User: The target is a nucleotidyltransferase domain-containing protein from the Terrabacteria group, possibly just one domain of it, and the binder is a nanobody. What chemical problem does the site pose?

Target: MISLIDAKTLNADEIAWLQEVYRTILRHIPHARLILYGSTARGSRTPESDYDLIVLTPQPLPPALRDMVRAEIYDIELTHNLVLSILFLDVAEWERLRCWQHPFWHNVSREGIVIE

Starting nanobody: QVQLQESGGGLVQAGGSLRLSCAASERLFSTYYMGWFRQAPGREREFLAQIDWSGGSTYYAESVKDRTTISRDNAKNTVYLEMNNLNADDTGIYFCAALRFSRRGNSRLLFYWGQGTQVTVSS

Backbone model:
Amino acid sequence: MISLIDAKTLNADEIAWLQEVYRTILRHIPHARLILYGSTARGSRTPESDYDLIVLTPQPLPPALRDMVRAEIYDIELTHNLVLSILFLDVAEWERLRCWQHPFWHNVSREGIVIE
Amino acid sequence: QVQLQESGGGLVQAGGSLRLSCAASERLFSTYYMGWFRQAPGREREFLAQIDWSGGSTYYAESVKDRTTISRDNAKNTVYLEMNNLNADDTGIYFCAALRFSRRGNSRLLFYWGQGTQVTVSS
Repeated sequence: MISLIDAKTLNADEIAWLQEVYRTILRHIPHARLILYGSTARGSRTPESDYDLIVLTPQPLPPALRDMVRAEIYDIELTHNLVLSILFLDVAEWERLRCWQHPFWHNVSREGIVIE
Repeated sequence: QVQLQESGGGLVQAGGSLRLSCAASERLFSTYYMGWFRQAPGREREFLAQIDWSGGSTYYAESVKDRTTISRDNAKNTVYLEMNNLNADDTGIYFCAALRFSRRGNSRLLFYWGQGTQVTVSS
């Protein structure tokens, strides 16, 4: 994975609203991480493509808190005319994918952009 | 709830072969990735092999890929591991595992371990 500032596949507008999404997440989930993956991270995005995001939480996320965070992110989607595909995982689930060597874990680890 | 039971472990000679089976108590077995792991004393569990739900795609840890085969029989709810050219470093407890993961929406990751079977390679 690479940092957001080193990513060459994102423009200034994308960087700005990605950081807004991350700040929204951090207001509710301290120490969460946000990772962009998929076609946009690879630089193969089309205008109709979703932005694929992982919210990595230090502990399992209660459904009510997840739904609240998603609702706040939805406001960002409306403001910027975006489609975000958001996957919430906790660190234990991520570690299980790593131990399994799951193809999803490999792809994200290779191409993912950490939002900071 | 998925229950997994390994069989086929025991004592094997160095240079020999290991043939393990894992029976699953899950009617939706064909929706799970299946995998094999092992654990030597004092070490973390080590991934060995995985096979997708249909058996069409497999993946192996680099350290064992040249001598290892994973396969599955969805009609019998069973996954198999074959490993050749065993050495003392292959001694450990071998675990079957099941994983179901979906990226769509509010997807859920389901992950289950088998009970484990001891394999001991005599030098």

Expert: The site mixes aromatic and aliphatic side chains with charged ones, so a binder must cover greasy surface while leaving polar groups with partners or water. The target's Trp100 is surrounded by the binder's Tyr33, Phe37, Phe47, Gln50, Ala97, Leu99 and Phe111, while the binder's CDR3 loop also reaches the target's Arg66, Leu87, Leu97 and Phe104. Numbering is sequential along each chain, with no antibody scheme. All structures and effects here are computed, and none is measured by experiment.

User: What does A98L do in the binder's CDR3?

Expert: It scores below the starting design. Ala98 only grazes the target's Trp100, and with leucine there is no reliable pose. The larger side chain may disturb the base of the loop, though that slight contact cannot settle the cause.

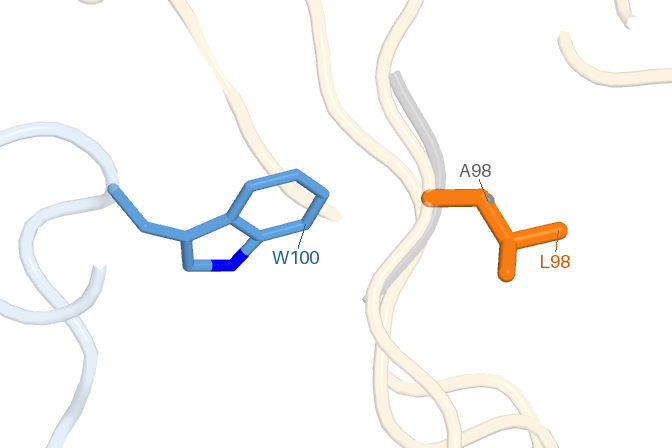
A98L laid onto the earlier pose near the target's Trp100, with the old side chain gray, the new one orange and target residues blue. In every panel, a dashed line is a polar contact in that particular model; the text counts only contacts that most of the models share.

User: How about S107G with L109V, both in CDR3?

Expert: Computed binding goes up, making this the best design so far. Leu109 packs against the target's Leu97, whereas Val109 also packs against Glu93 and Arg96 and hydrogen-bonds to both through its backbone. Ser107 brushes the target's Leu87, and Gly107 extends that light contact to Phe88, Leu89 and Glu93. Smaller side chains may let the loop settle closer, but neither mutation can be credited alone.

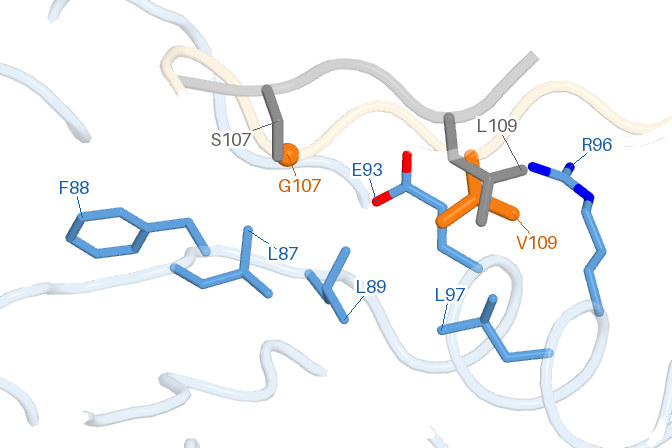
S107G and L109V with the target's Leu87, Phe88, Leu89, Glu93, Arg96 and Leu97.

User: With those two kept, what happens with L99W in CDR3?

Expert: It is predicted to destabilize the complex severely. The binder's Leu99 rests against the target's Trp100, and the tryptophan variant has no dependable pose. A bulky, rigid indole may not fit where leucine does.

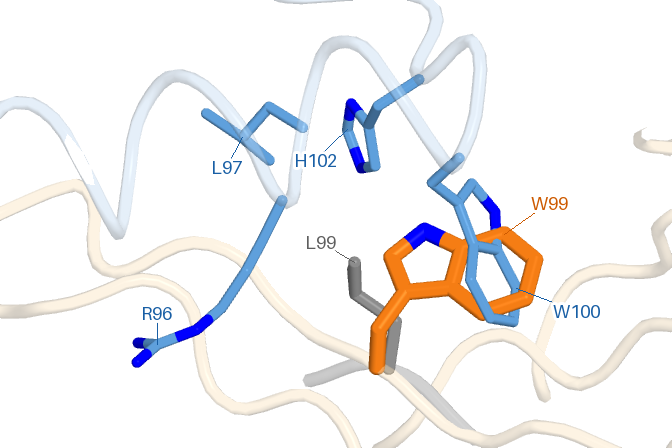
L99W laid onto the earlier pose, with the target's Arg96, Leu97, Trp100 and His102.

User: And L99M?

Expert: This design scores far below the best so far, and its placement on the target is uncertain. Methionine is hydrophobic and close to leucine in size, so bulk alone is a poor explanation. Packing against the target's Trp100 may depend on leucine's branched shape.

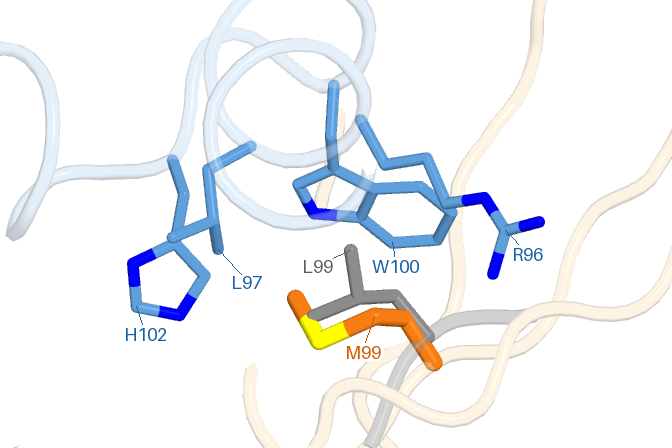
L99M with the target's Arg96, Leu97, Trp100 and His102.

User: What about L99R?

Expert: Computed binding goes down sharply, and no convincing pose emerges. Arginine can stack on tryptophan, but here it replaces a compact hydrophobic contact with a long, charged chain near the target's Arg96. That again suggests a spot suited to leucine's shape.

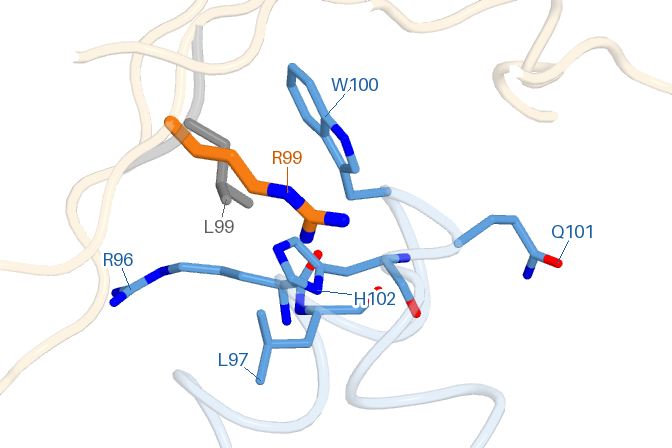
L99R laid onto the earlier pose, with the target's Arg96, Leu97, Trp100, Gln101 and His102.

User: How do F101P and F111Y fare together in CDR3?

Expert: The pair is far inferior by the score, with no trustworthy pose. The binder's Phe101 packs against the target's Leu87, Leu97, His102 and Phe104, and its Phe111 against Arg96 and Trp100. Proline removes a broad ring and constrains the backbone, while tyrosine adds a hydroxyl. Either change could be responsible.

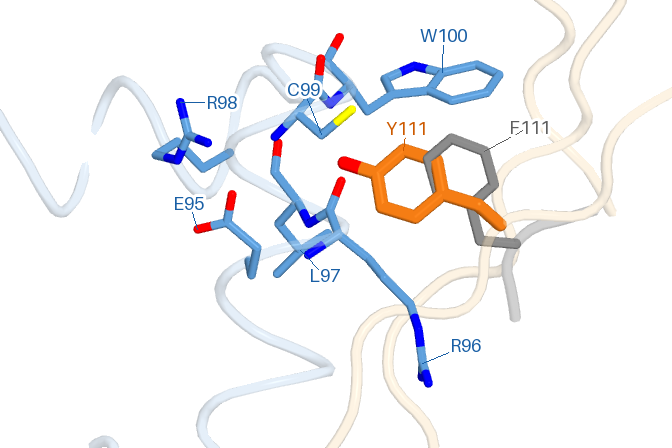
F111Y laid onto the earlier pose, with the target's residues from Glu95 to Trp100.

User: What if F101R is combined with G107T?

Expert: That is expected to reduce affinity greatly, and the complex cannot be modelled with confidence. Arginine would bring a charge to the largely hydrophobic target patch that the binder's Phe101 covers. Threonine adds a branched side chain where Gly107 skims the target's strand from Leu87 to Leu89. Both are plausible costs, and this design cannot separate them.

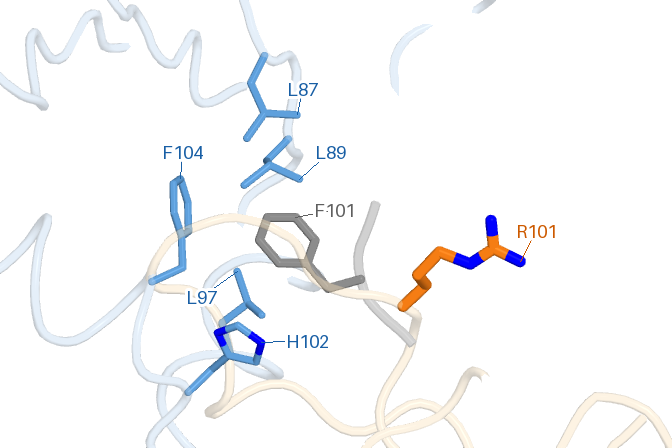
F101R laid onto the earlier pose, with the target's Leu87, Leu89, Leu97, His102 and Phe104.

User: What does G35L do in CDR1?

Expert: It scores far below the best design so far. The binder's Gly35 only just reaches the target's Trp100, and leucine leaves no reliable pose. Glycine's lack of a side chain may provide the room that the target's indole occupies.

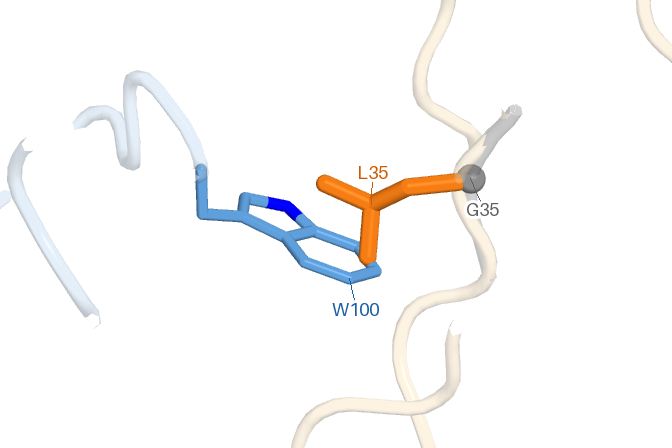
G35L laid onto the earlier pose, with the target's Trp100.

User: And G35A together with F111T?

Expert: Computed binding drops steeply, and the pose is unresolved. Alanine puts a methyl group beside the target's Trp100, while threonine removes the binder ring lying against Arg96 and Trp100. Crowding at position 35 would fit the leucine result, but the second mutation prevents a firm conclusion.

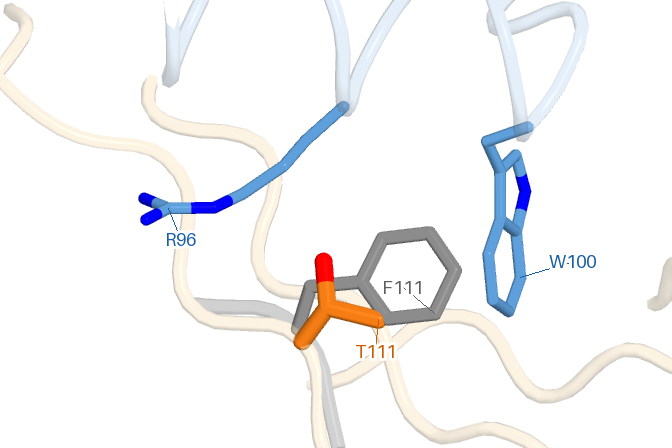
F111T laid onto the earlier pose, with the target's Arg96 and Trp100.

User: What is the effect of Q50H in CDR2?

Expert: It is predicted to stabilize the complex and becomes the best design so far. Gln50 packs against the target's Trp100 and hydrogen-bonds to it. His50 keeps the packing and bonds to that residue's backbone, so its rigid polar ring may serve both roles well.

Other contacts shift too. The binder's Asn106 gains a hydrogen bond to the target's Asp67, Gly107 pairs backbone to backbone with the target's Phe88, and Tyr33 trades the target's Trp100 for Pro103. Meanwhile the binder's Phe101 and Arg103 lose their packing against the target's Leu97 and Phe104, respectively.

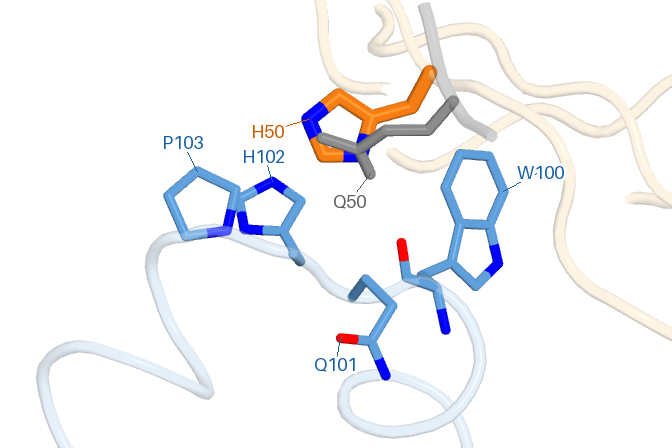
Q50H with the target's Trp100, Gln101, His102 and Pro103.

User: Carrying His50 forward, how does Y33W in CDR1 do with L99F?

Expert: The design is far inferior by the score and has no credible pose. The binder's Tyr33 lies against the target's His102 and Pro103, and its Leu99 against Trp100 and His102. Both replacements are larger and could crowd that loop. The result fits the other substitutions of Leu99, although Y33W may contribute.

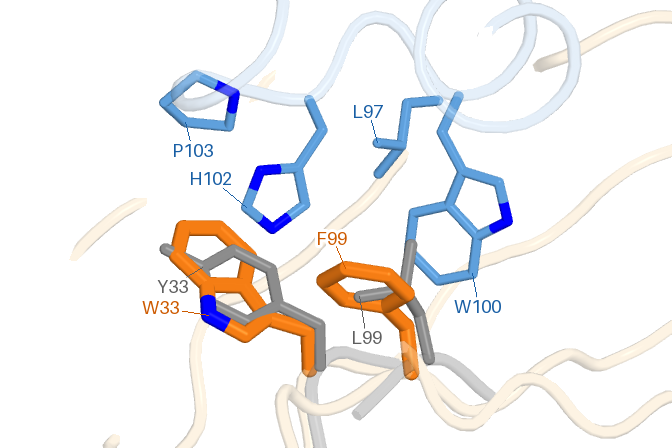
Y33W and L99F with the target's Leu97, Trp100, His102 and Pro103.

User: What about F101Y with G105S in CDR3?

Expert: They are expected to reduce affinity substantially. Phe101 packs against the target's Leu87, His102 and Phe104, but Tyr101 retains only Phe104. Gly105 grazes the target's Arg70 and Ile86, and Ser105 only Ile86. The hydrogen bonds to the target's Asp67 and Phe88 disappear, despite new packing on its Glu93, Leu97 and Phe104. The added hydroxyl may suit the greasy patch poorly, or serine may reshape the loop.

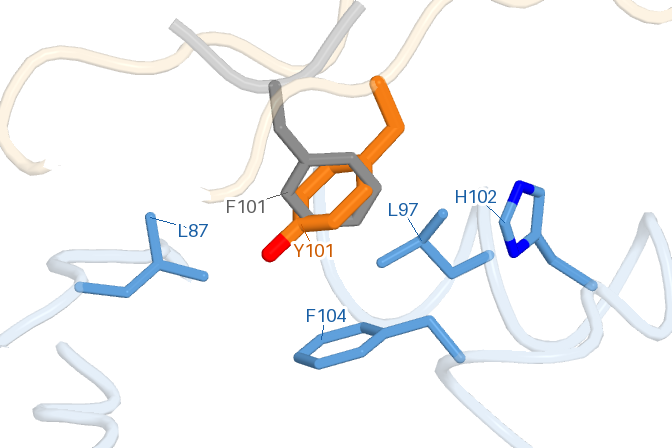
F101Y with the target's Leu87, Leu97, His102 and Phe104.

User: How does V109T compare?

Expert: It scores about level with the best design so far, so valine stays. Val109 at this stage packs against the target's Leu87, Leu89 and Leu97. The similarly shaped threonine keeps Leu97 and adds a hydrogen bond to Arg96. Elsewhere, the binder's Tyr59 gains a hydrogen bond to the target's Gln101, while Asn106 loses its bond to the target's Asp67. Gains and losses seem to cancel.

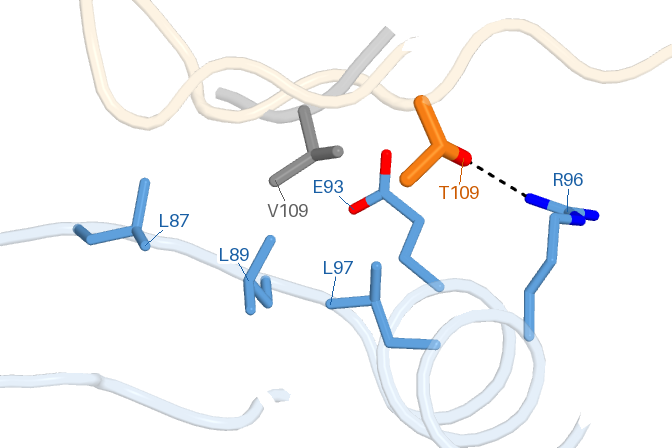
V109T with the target's Leu87, Leu89, Glu93, Arg96 and Leu97.

User: What happens with Y59Q in CDR2 and A97Y in CDR3?

Expert: Together they are predicted to destabilize the complex strongly, leaving the pose in doubt. Glutamine removes the binder ring that rests on the target's Gln101. Tyrosine puts a large ring where the binder's small Ala97 already meets the target's Trp100. Lost packing, crowding or both could explain it.

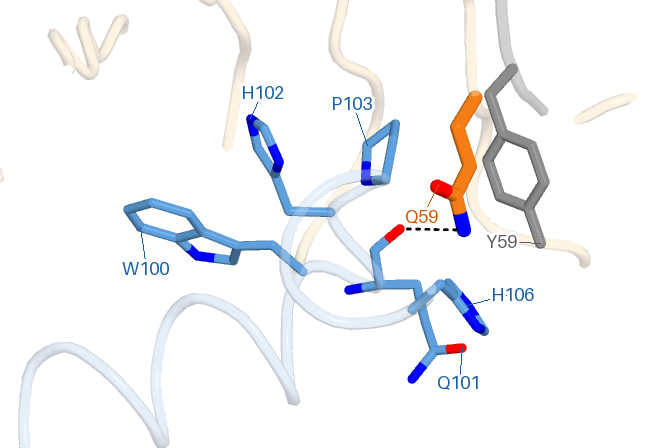
Y59Q with the target's Trp100, Gln101, His102, Pro103 and His106.

User: And G35S with N106D?

Expert: Computed binding falls a long way, with no reliable pose. Serine adds a side chain near the target's Trp100. In CDR3, Asn106 hydrogen-bonds to the target's Asp67, and aspartate would swap its donor amide for a like charge. Either could be costly.

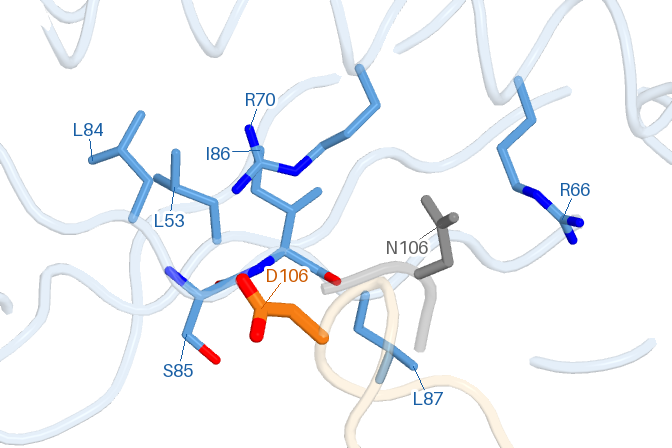
N106D laid onto the earlier pose, with target residues including Arg66, Arg70, Ile86 and Leu87.

User: What about G35N with N106H?

Expert: This pair also scores far below the best design so far, and its placement is uncertain. Histidine could in principle keep a hydrogen bond to the target's Asp67, but asparagine adds bulk beside the target's Trp100. The loss of the binder's Gly35 may be enough, so little can be concluded about histidine.

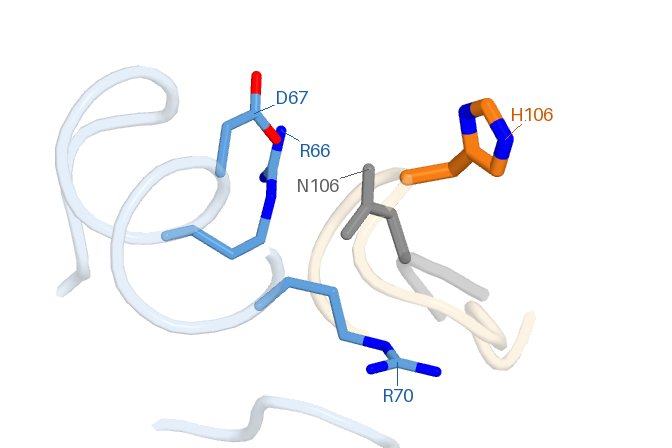
N106H with the target's Arg66, Asp67 and Arg70.

User: How do Y33F and G35K do in CDR1?

Expert: They are expected to reduce affinity heavily, and no dependable pose is found. Phenylalanine keeps the ring that meets the target's His102 and Pro103, losing only a hydroxyl. Lysine brings length and charge next to the target's Trp100, making it the likelier cause, though the two are not separated.

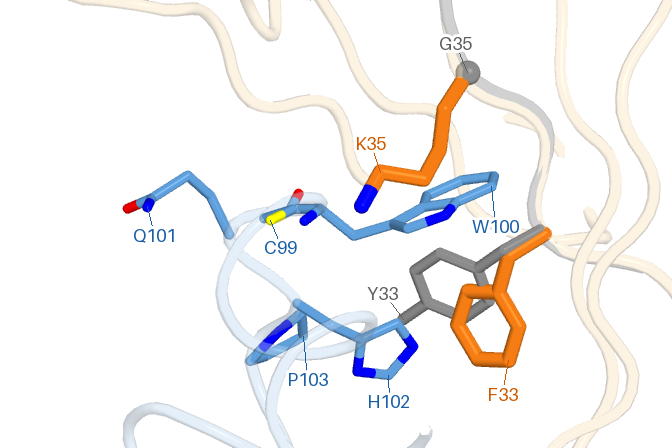
Y33F and G35K laid onto the earlier pose, with the target's residues from Cys99 to Pro103.

User: What does F111E do?

Expert: It is superior by the score and is kept. Phe111 packs against the target's Glu93, Arg96, Leu97 and Trp100. Glu111 still packs against Arg96 and now hydrogen-bonds to Trp100. Its carboxylate plausibly suits the indole NH and the nearby positive charge, a combination that neither tyrosine nor threonine offers.

The binder's Phe101, Arg103 and Val109 regain packing on the target's Leu97, Phe104 and Glu93, respectively. A close approach between like charges, the binder's Arg108 and the target's Arg66, also disappears, though so do the hydrogen bonds to the target's Asp67 and Phe88.

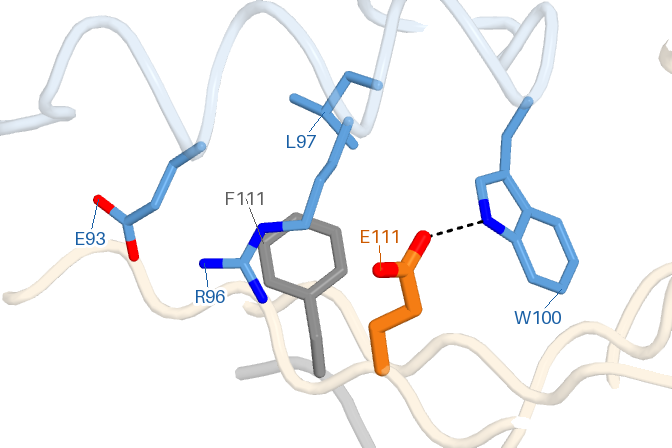
F111E with the target's Glu93, Arg96, Leu97 and Trp100.

User: Which design is best overall, and what does this target want from a binder?

Expert: The best carries Q50H, S107G, L109V and F111E. It scores far above the start, and its interface is predicted with confidence.

Final nanobody: QVQLQESGGGLVQAGGSLRLSCAASERLFSTYYMGWFRQAPGREREFLAHIDWSGGSTYYAESVKDRTTISRDNAKNTVYLEMNNLNADDTGIYFCAALRFSRRGNGRVLEYWGQGTQVTVSS

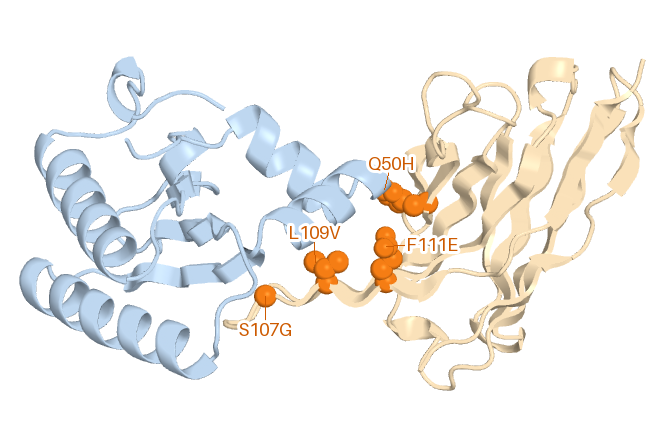
The final complex, with the target pale blue, the binder pale orange and side chains that differ from the start as orange spheres.

Above all, the predictions favor a fitted pocket for the target's Trp100. The binder's Tyr33, Phe37, Phe47, Ala97 and Leu99 line it, Gly35 appears to leave room, and His50 and Glu111 supply hydrogen bonds to the target's backbone and side chain.

Beyond the pocket, they favor the binder's Phe101 over the target's Leu87, Leu97, His102 and Phe104, and its Tyr59 against the target's Gln101. Glycine at binder position 107 works together with a small branched residue at 109, where valine and threonine score alike. The binder's Asn106 adds a polar contact, finally to the target's Arg66.

The predictions argue against replacing the binder's Leu99, even conservatively, and against leucine at its position 98. Side chains at 35 and substitutions of Phe101 are also best avoided, although most of that evidence comes from paired mutations.